# Designing a minibinder for a STAS/SEC14 domain protein

How can one small protein complement a surface that mixes hydrocarbon, exposed backbone and charge? This site, on a STAS/SEC14 domain-containing protein from Cytophagales, combines loops with nearby helices and strands, setting aromatic and aliphatic side chains among polar groups. A partner must cover the oily parts while compensating any polar group that it separates from water.

Target sequence: MERIYESKFQSYTLDQDKSYLQAHWSDESEMMVDQDFKDEMEAELKYVEAYKVTKYLIDTLKFGFVINPALQAWTDKHINKKLDELGLQKLAYIVSQDFISQLSIKQTMNESEKQNYETRFFTSLEEAEAWLFA

Starting binder, 92 residues: SMEVVRYDTAEAAKADFERDKAELKKEFGGDPVKEINYEDDDVVFKYAGFKRGDDRRSLLFRYNKKSKLAVVLRAPGPPSLAEQMMAGSILN

Folding the sequences together gives this model.
Amino acid sequence: MERIYESKFQSYTLDQDKSYLQAHWSDESEMMVDQDFKDEMEAELKYVEAYKVTKYLIDTLKFGFVINPALQAWTDKHINKKLDELGLQKLAYIVSQDFISQLSIKQTMNESEKQNYETRFFTSLEEAEAWLFA
Amino acid sequence: SMEVVRYDTAEAAKADFERDKAELKKEFGGDPVKEINYEDDDVVFKYAGFKRGDDRRSLLFRYNKKSKLAVVLRAPGPPSLAEQMMAGSILN
Repeated sequence: MERIYESKFQSYTLDQDKSYLQAHWSDESEMMVDQDFKDEMEAELKYVEAYKVTKYLIDTLKFGFVINPALQAWTDKHINKKLDELGLQKLAYIVSQDFISQLSIKQTMNESEKQNYETRFFTSLEEAEAWLFA
Repeated sequence: SMEVVRYDTAEAAKADFERDKAELKKEFGGDPVKEINYEDDDVVFKYAGFKRGDDRRSLLFRYNKKSKLAVVLRAPGPPSLAEQMMAGSILN
């Protein structure tokens, strides 16, 4: 894998042979303003498109920016919809064990959300990659 | 921790947030280092982050005015992206 992007707030590493992208947020992300977040999300679209990424992993363990509802709506409309259109197949999030044990899978069955790619949560890189390339 | 709490009104949810924030202000000996206060026709979204040396605490309320349910997130630091996405999914 090769690092192809780095800002103060996150980095991307790519395995081009596997069409596989990893994002790693830094704890500097807490200091972002809304426009910084938008800029990082536009970079995401750029690299997913440029490298025809089909498998995507996001390490969220250090992410500290708080996303207000207006910015969430912007992200859904302008970023997440585009990722679906660009041919992404699987998205894995790395999360803490404490958080995932508190959430119910039933809450993710909201019928108002529809995507062509699958999204899952994991507490380890090894488990996430096993699912991504299954 | 993440919990779901019912409030009959947005005013009740806001009052509970302010009470919890005031308790944290006493505990941490000062004002939050970061605050977000957002409200529209559908949601009340309030955040307060506290810091004292290496100690951190954050409080996030996301209240849905139609369902009258709030997701209340309490964390030893800023909530993760995944936590925030799940909190939005619970009420959307």

All structures here are computed, and every effect on binding is a model's judgment of the interface rather than a measurement. Each variant carries substitutions in the binder and is compared with the baseline, the best design up to that point.

Variant 1. A82→M is predicted to bind better and becomes the baseline. Alanine, in the binder's second helix, already touches target F99 and F121; methionine keeps these neighbors and reaches V95 too. The longer, flexible side chain probably fills this hydrophobic patch more completely, although binder M85 loses contact with target Y93.

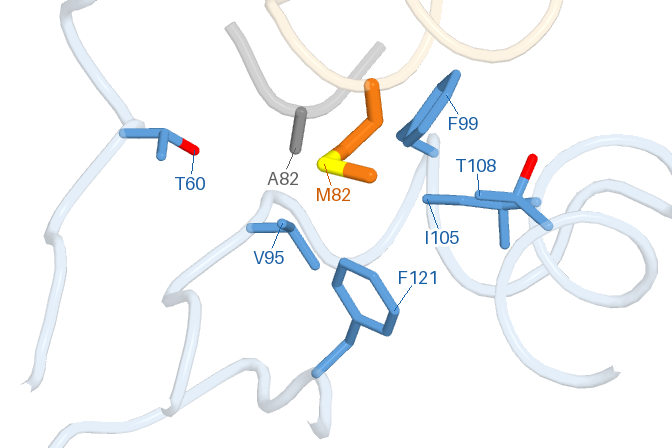
A82→M near target V95, F99 and F121, with the old side chain gray, the new one orange and target residues blue. These views use one predicted model apiece and draw its polar contacts as dashes; the text follows the consensus of the predictions, so the two can differ.

Variant 2. With P78→E + S80→Y, predicted binding is worse, and the baseline stands. The loop proline rests against target E30 and G64, so glutamate there puts a negative charge beside E30. Tyrosine gains contact with target L61 and S96, but binder P79 leaves target V66. Repulsion and a less constrained loop may outweigh the added surface.

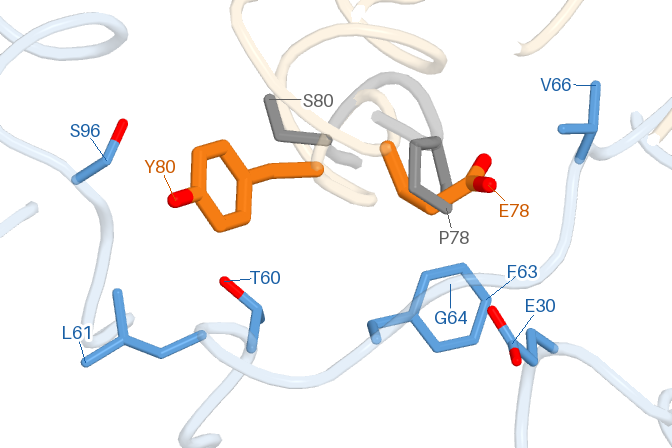
P78→E + S80→Y with target E30, L61, G64 and S96.

Variant 3. R56→K + P78→K is expected to bind worse and is dropped. Binder R56, on the fourth strand, forms a salt bridge with target E30 that the shorter lysine does not maintain. The new K78 pairs with E30 instead. Relocating the bridge apparently cannot replace the original combination of arginine and rigid proline.

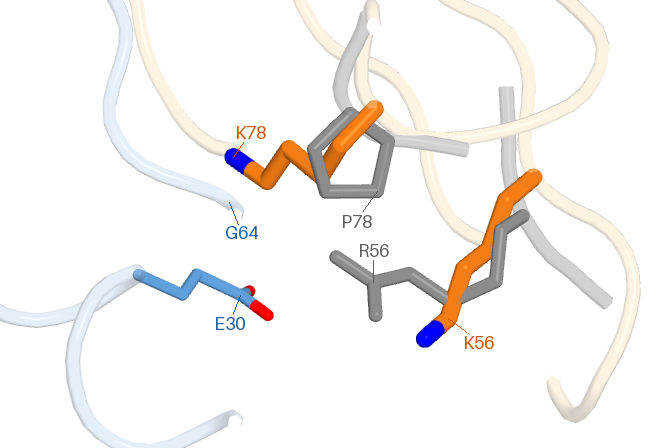
R56→K + P78→K beside target E30 and G64.

Variant 4. S80→D + L81→S lowers predicted binding and is not kept. Leucine in the second helix lies against target T60 and F63, whereas serine retains only F63, and the new aspartate merely grazes the surface. Contacts from binder P79 to target V66 and binder M82 to target V95 also disappear. Lost nonpolar coverage is a plausible cause.

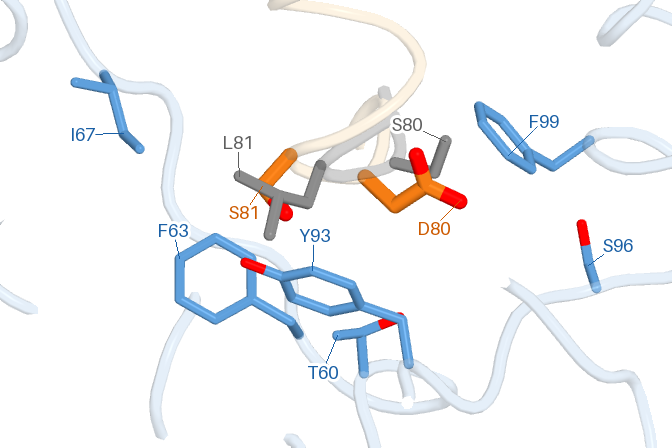
S80→D + L81→S with target T60, F63 and S96.

Variant 5. L73→I + G88→K is predicted to bind better, and both substitutions carry forward. Position 73, on the fifth strand, has no persistent target contact in either form. Lysine 88 creates a salt bridge to target D76 where glycine offered nothing, while binder R62 gains a hydrogen bond to target Q72. The charge pair is the likeliest explanation, though an internal effect of isoleucine cannot be excluded.

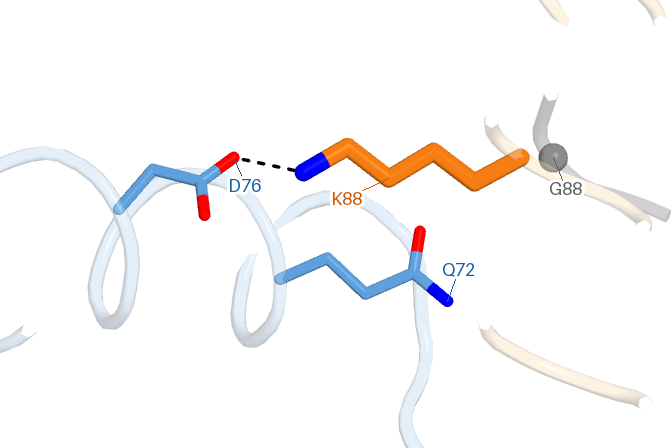
G88→K with target Q72 and D76.

Variant 6. For Y47→F + M86→P, the prediction is worse binding, so the baseline holds. Phenylalanine preserves tyrosine's contact with target V66. Methionine 86 had touched target F99 and K106, but proline only brushes K106, and binder R62 loses its hydrogen bond. Lacking a backbone NH, proline may also distort the second helix.

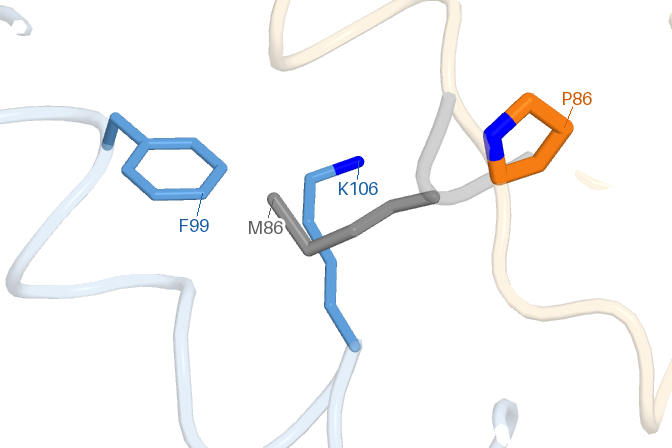
M86→P near target F99 and K106.

Variant 7. M82→E + M86→L leaves predicted binding about the same and is not adopted. Glutamate gives up target Y93 but still contacts V95, F99 and F121, and adds a hydrogen bond to T60. Leucine keeps target F99 while losing K106, and binder M85 takes up Y93. Position 82 may tolerate a charge because glutamate's methylenes cover the patch while its tip finds a polar partner.

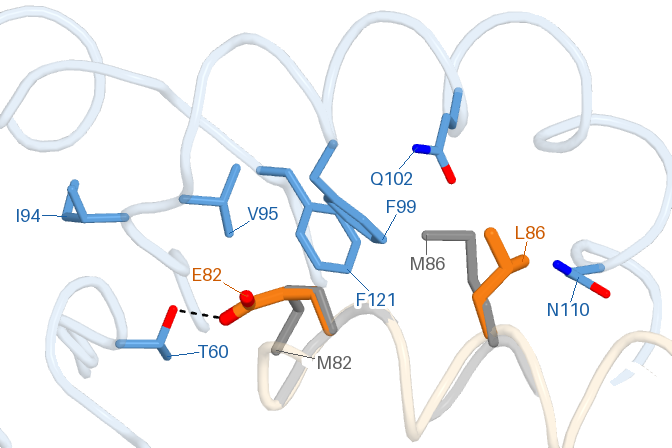
M82→E + M86→L among target T60, V95, F99 and F121.

Variant 8. F45→H + L81→E is predicted to bind far worse and is discarded. In the baseline, F45 on the third strand covers target V66, N68 and P69, and L81 covers T60 and F63. The variant cannot be placed reliably on the target, so its contacts are unknown. Making both hydrophobic residues more polar probably removes too much support.

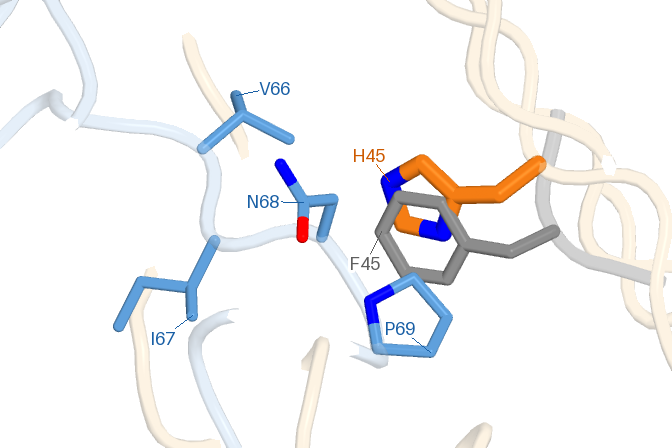
F45→H with target V66, N68 and P69.

Variant 9. E27→R + S89→M improves predicted binding, giving a new baseline. Position 27, in the first helix, has no lasting target contact before or after. Serine 89 skims target N110 and E113, and methionine finds no steady partner. Elsewhere, binder M2 gains contacts with target D98 and Q102, while binder R62, P79 and M86 give up others. The local contacts do not explain the gain.

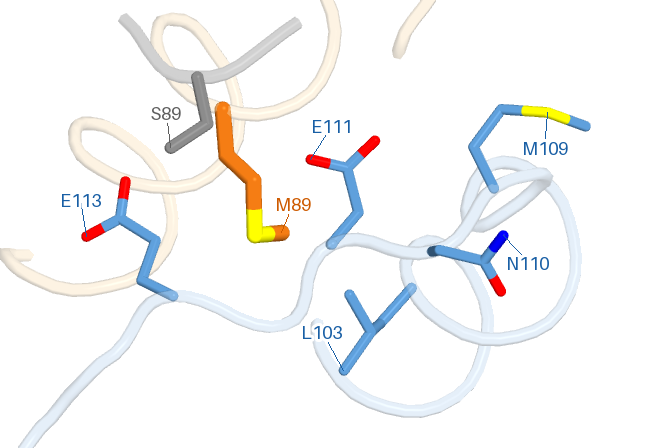
S89→M with target M109, N110 and E113.

Variant 10. Y38→N is computed to bind worse, and tyrosine stays. Its ring extends from the second strand across target P69 and A70, while asparagine reaches only P69. A broad aromatic face seems better suited to these small nonpolar residues, despite a new contact between binder I90 and target M109.

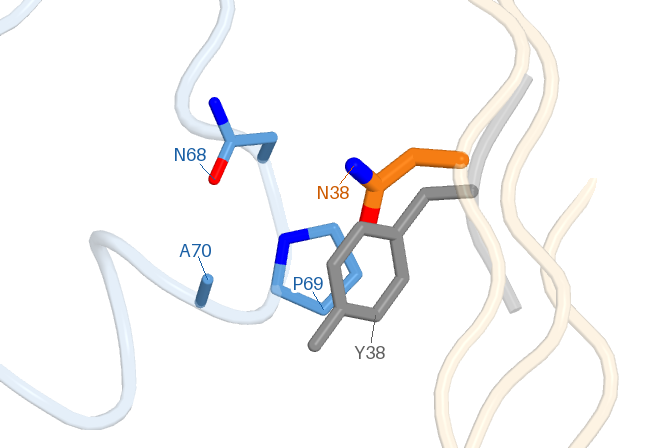
Y38→N beside target N68, P69 and A70.

Variant 11. With M2→Y + L81→K, predicted binding becomes far worse, and neither is retained. Tyrosine adds contact with target F99 but lacks methionine's backbone hydrogen bond to D98, and binder V4 loses its backbone bond to target K106. Lysine 81 keeps target F63 but loses T60. Either the disturbed N-terminal pairing or a charge against the aromatic ring could be responsible.

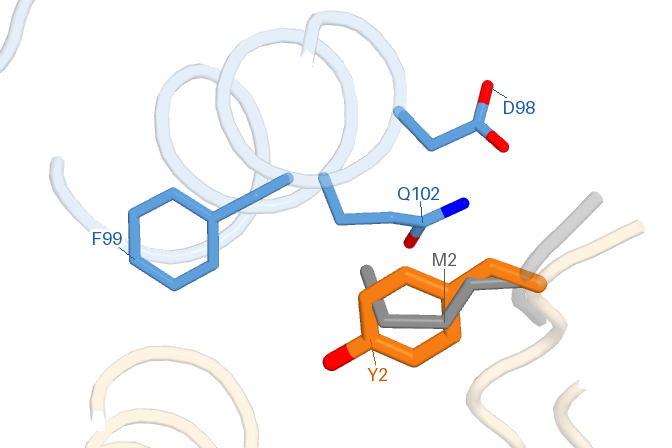
M2→Y with target D98, F99 and Q102.

Variant 12. P79→I + K88→E is predicted to bind worse, leaving the baseline in place. Loop position 79 touches the target only lightly with either side chain. Position 88 still meets target Q72, but its salt bridge with D76 becomes a close approach of like charges. Together with variant 5, this suggests a preference for positive charge, although some of the binder's N-terminal contacts are also lost.

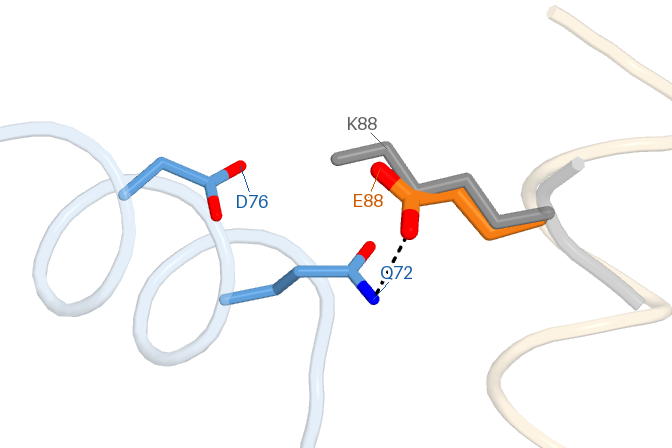
K88→E near target Q72 and D76.

Variant 13. Q84→V brings a large fall in predicted binding and is set aside. From the second helix, glutamine hydrogen-bonds to the backbone of target F65 and I67. Valine has no polar group to offer and scarcely reaches I67. Contacts shift elsewhere too, but the simplest reading is that this target loop needs a hydrogen-bonding partner.

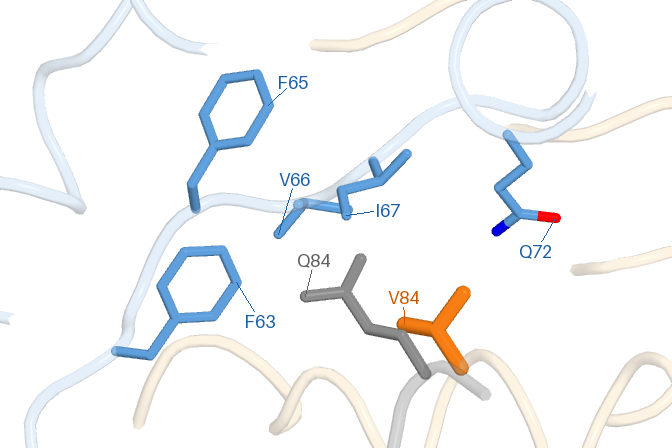
Q84→V alongside target F65, V66 and I67.

Variant 14. M2→L + E3→D is expected to bind about equally well, and the baseline is unchanged. Leucine still touches target D98 and Q102, with its backbone hydrogen bond going to Q102 instead of D98. Either acid at position 3 only skims Q102. These conservative substitutions appear to preserve the essential chemistry.

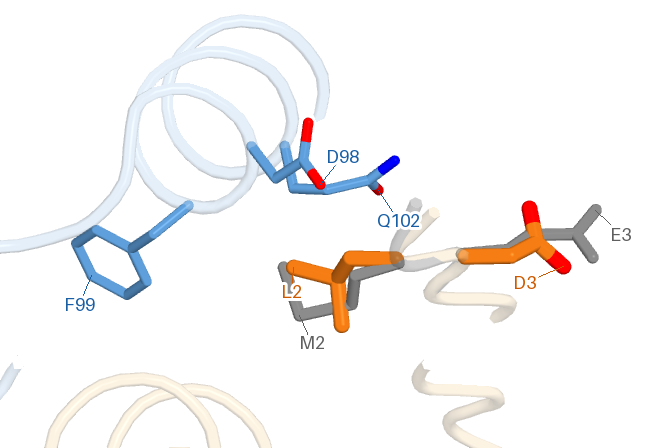
M2→L + E3→D with target D98, F99 and Q102.

Variant 15. For K34→H + S80→F, modelled binding is worse, so both are dropped. The original residues make only glancing contacts. Histidine, on the second strand, now hydrogen-bonds to target E30, and phenylalanine meets target S96. However, binder M2 loses target D98 and binder V4 no longer rests on target Q102, so the local gains may come at the expense of the fit elsewhere.

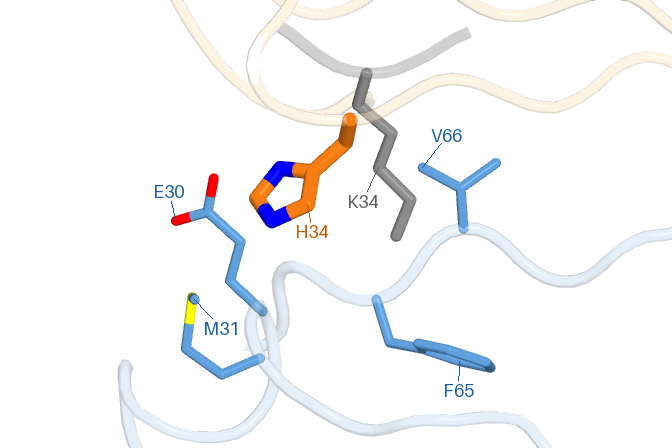
K34→H with target E30, F65 and V66.

Variant 16. Y47→L is predicted to bind far worse, and tyrosine remains. Both side chains contact target V66 from the third strand, and contacts are even gained elsewhere, so they leave the loss unexplained. Possibly the flat ring supports the local shape in a way that branched leucine cannot.

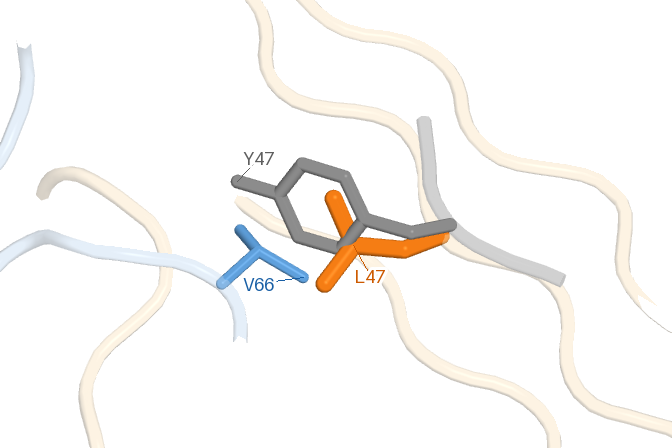
Y47→L beside target V66.

The best design is variant 9, which carries E27→R + L73→I + A82→M + G88→K + S89→M. It is predicted to bind far better than the starting binder, with a confidently modelled interface.

Final sequence: SMEVVRYDTAEAAKADFERDKAELKKRFGGDPVKEINYEDDDVVFKYAGFKRGDDRRSLLFRYNKKSKLAVVIRAPGPPSLMEQMMAKMILN

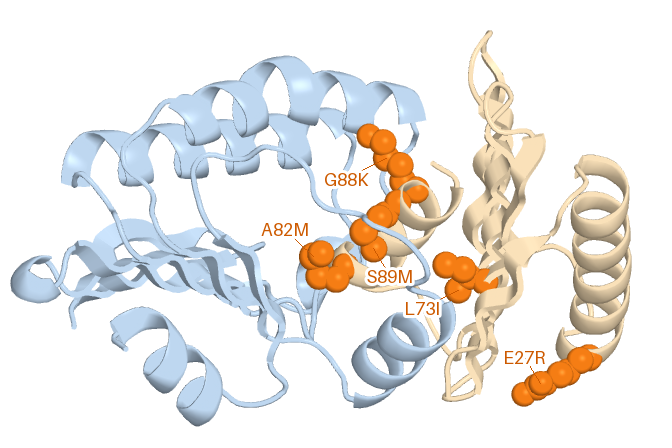
The final complex, with the target pale blue, the binder pale orange and side chains that differ from the start as orange spheres.

The predictions favor a binder that engages this target with both its sheet and its second helix. On the sheet, aromatic Y38, F45 and Y47, with aliphatic I36 and V43, cover the target stretch from V66 to A70. Single substitutions support keeping the rings at 38 and 47. On the helix, Q84 supplies an amide for the target's loop backbone, and position 82 benefits from a side chain long enough to reach target V95 as well as F99 and F121.

Evidence from paired substitutions is less direct. It favors nonpolar L81, methionine or leucine at 86, a positive charge at 88 facing target D76, and R56 with P78 beside target E30. The binder's M2 and V4 add backbone hydrogen bonds that appear worth preserving. The predictions discourage polar residues at 81, proline at 86, acids facing target E30 or D76, and perhaps bulky rings at 80.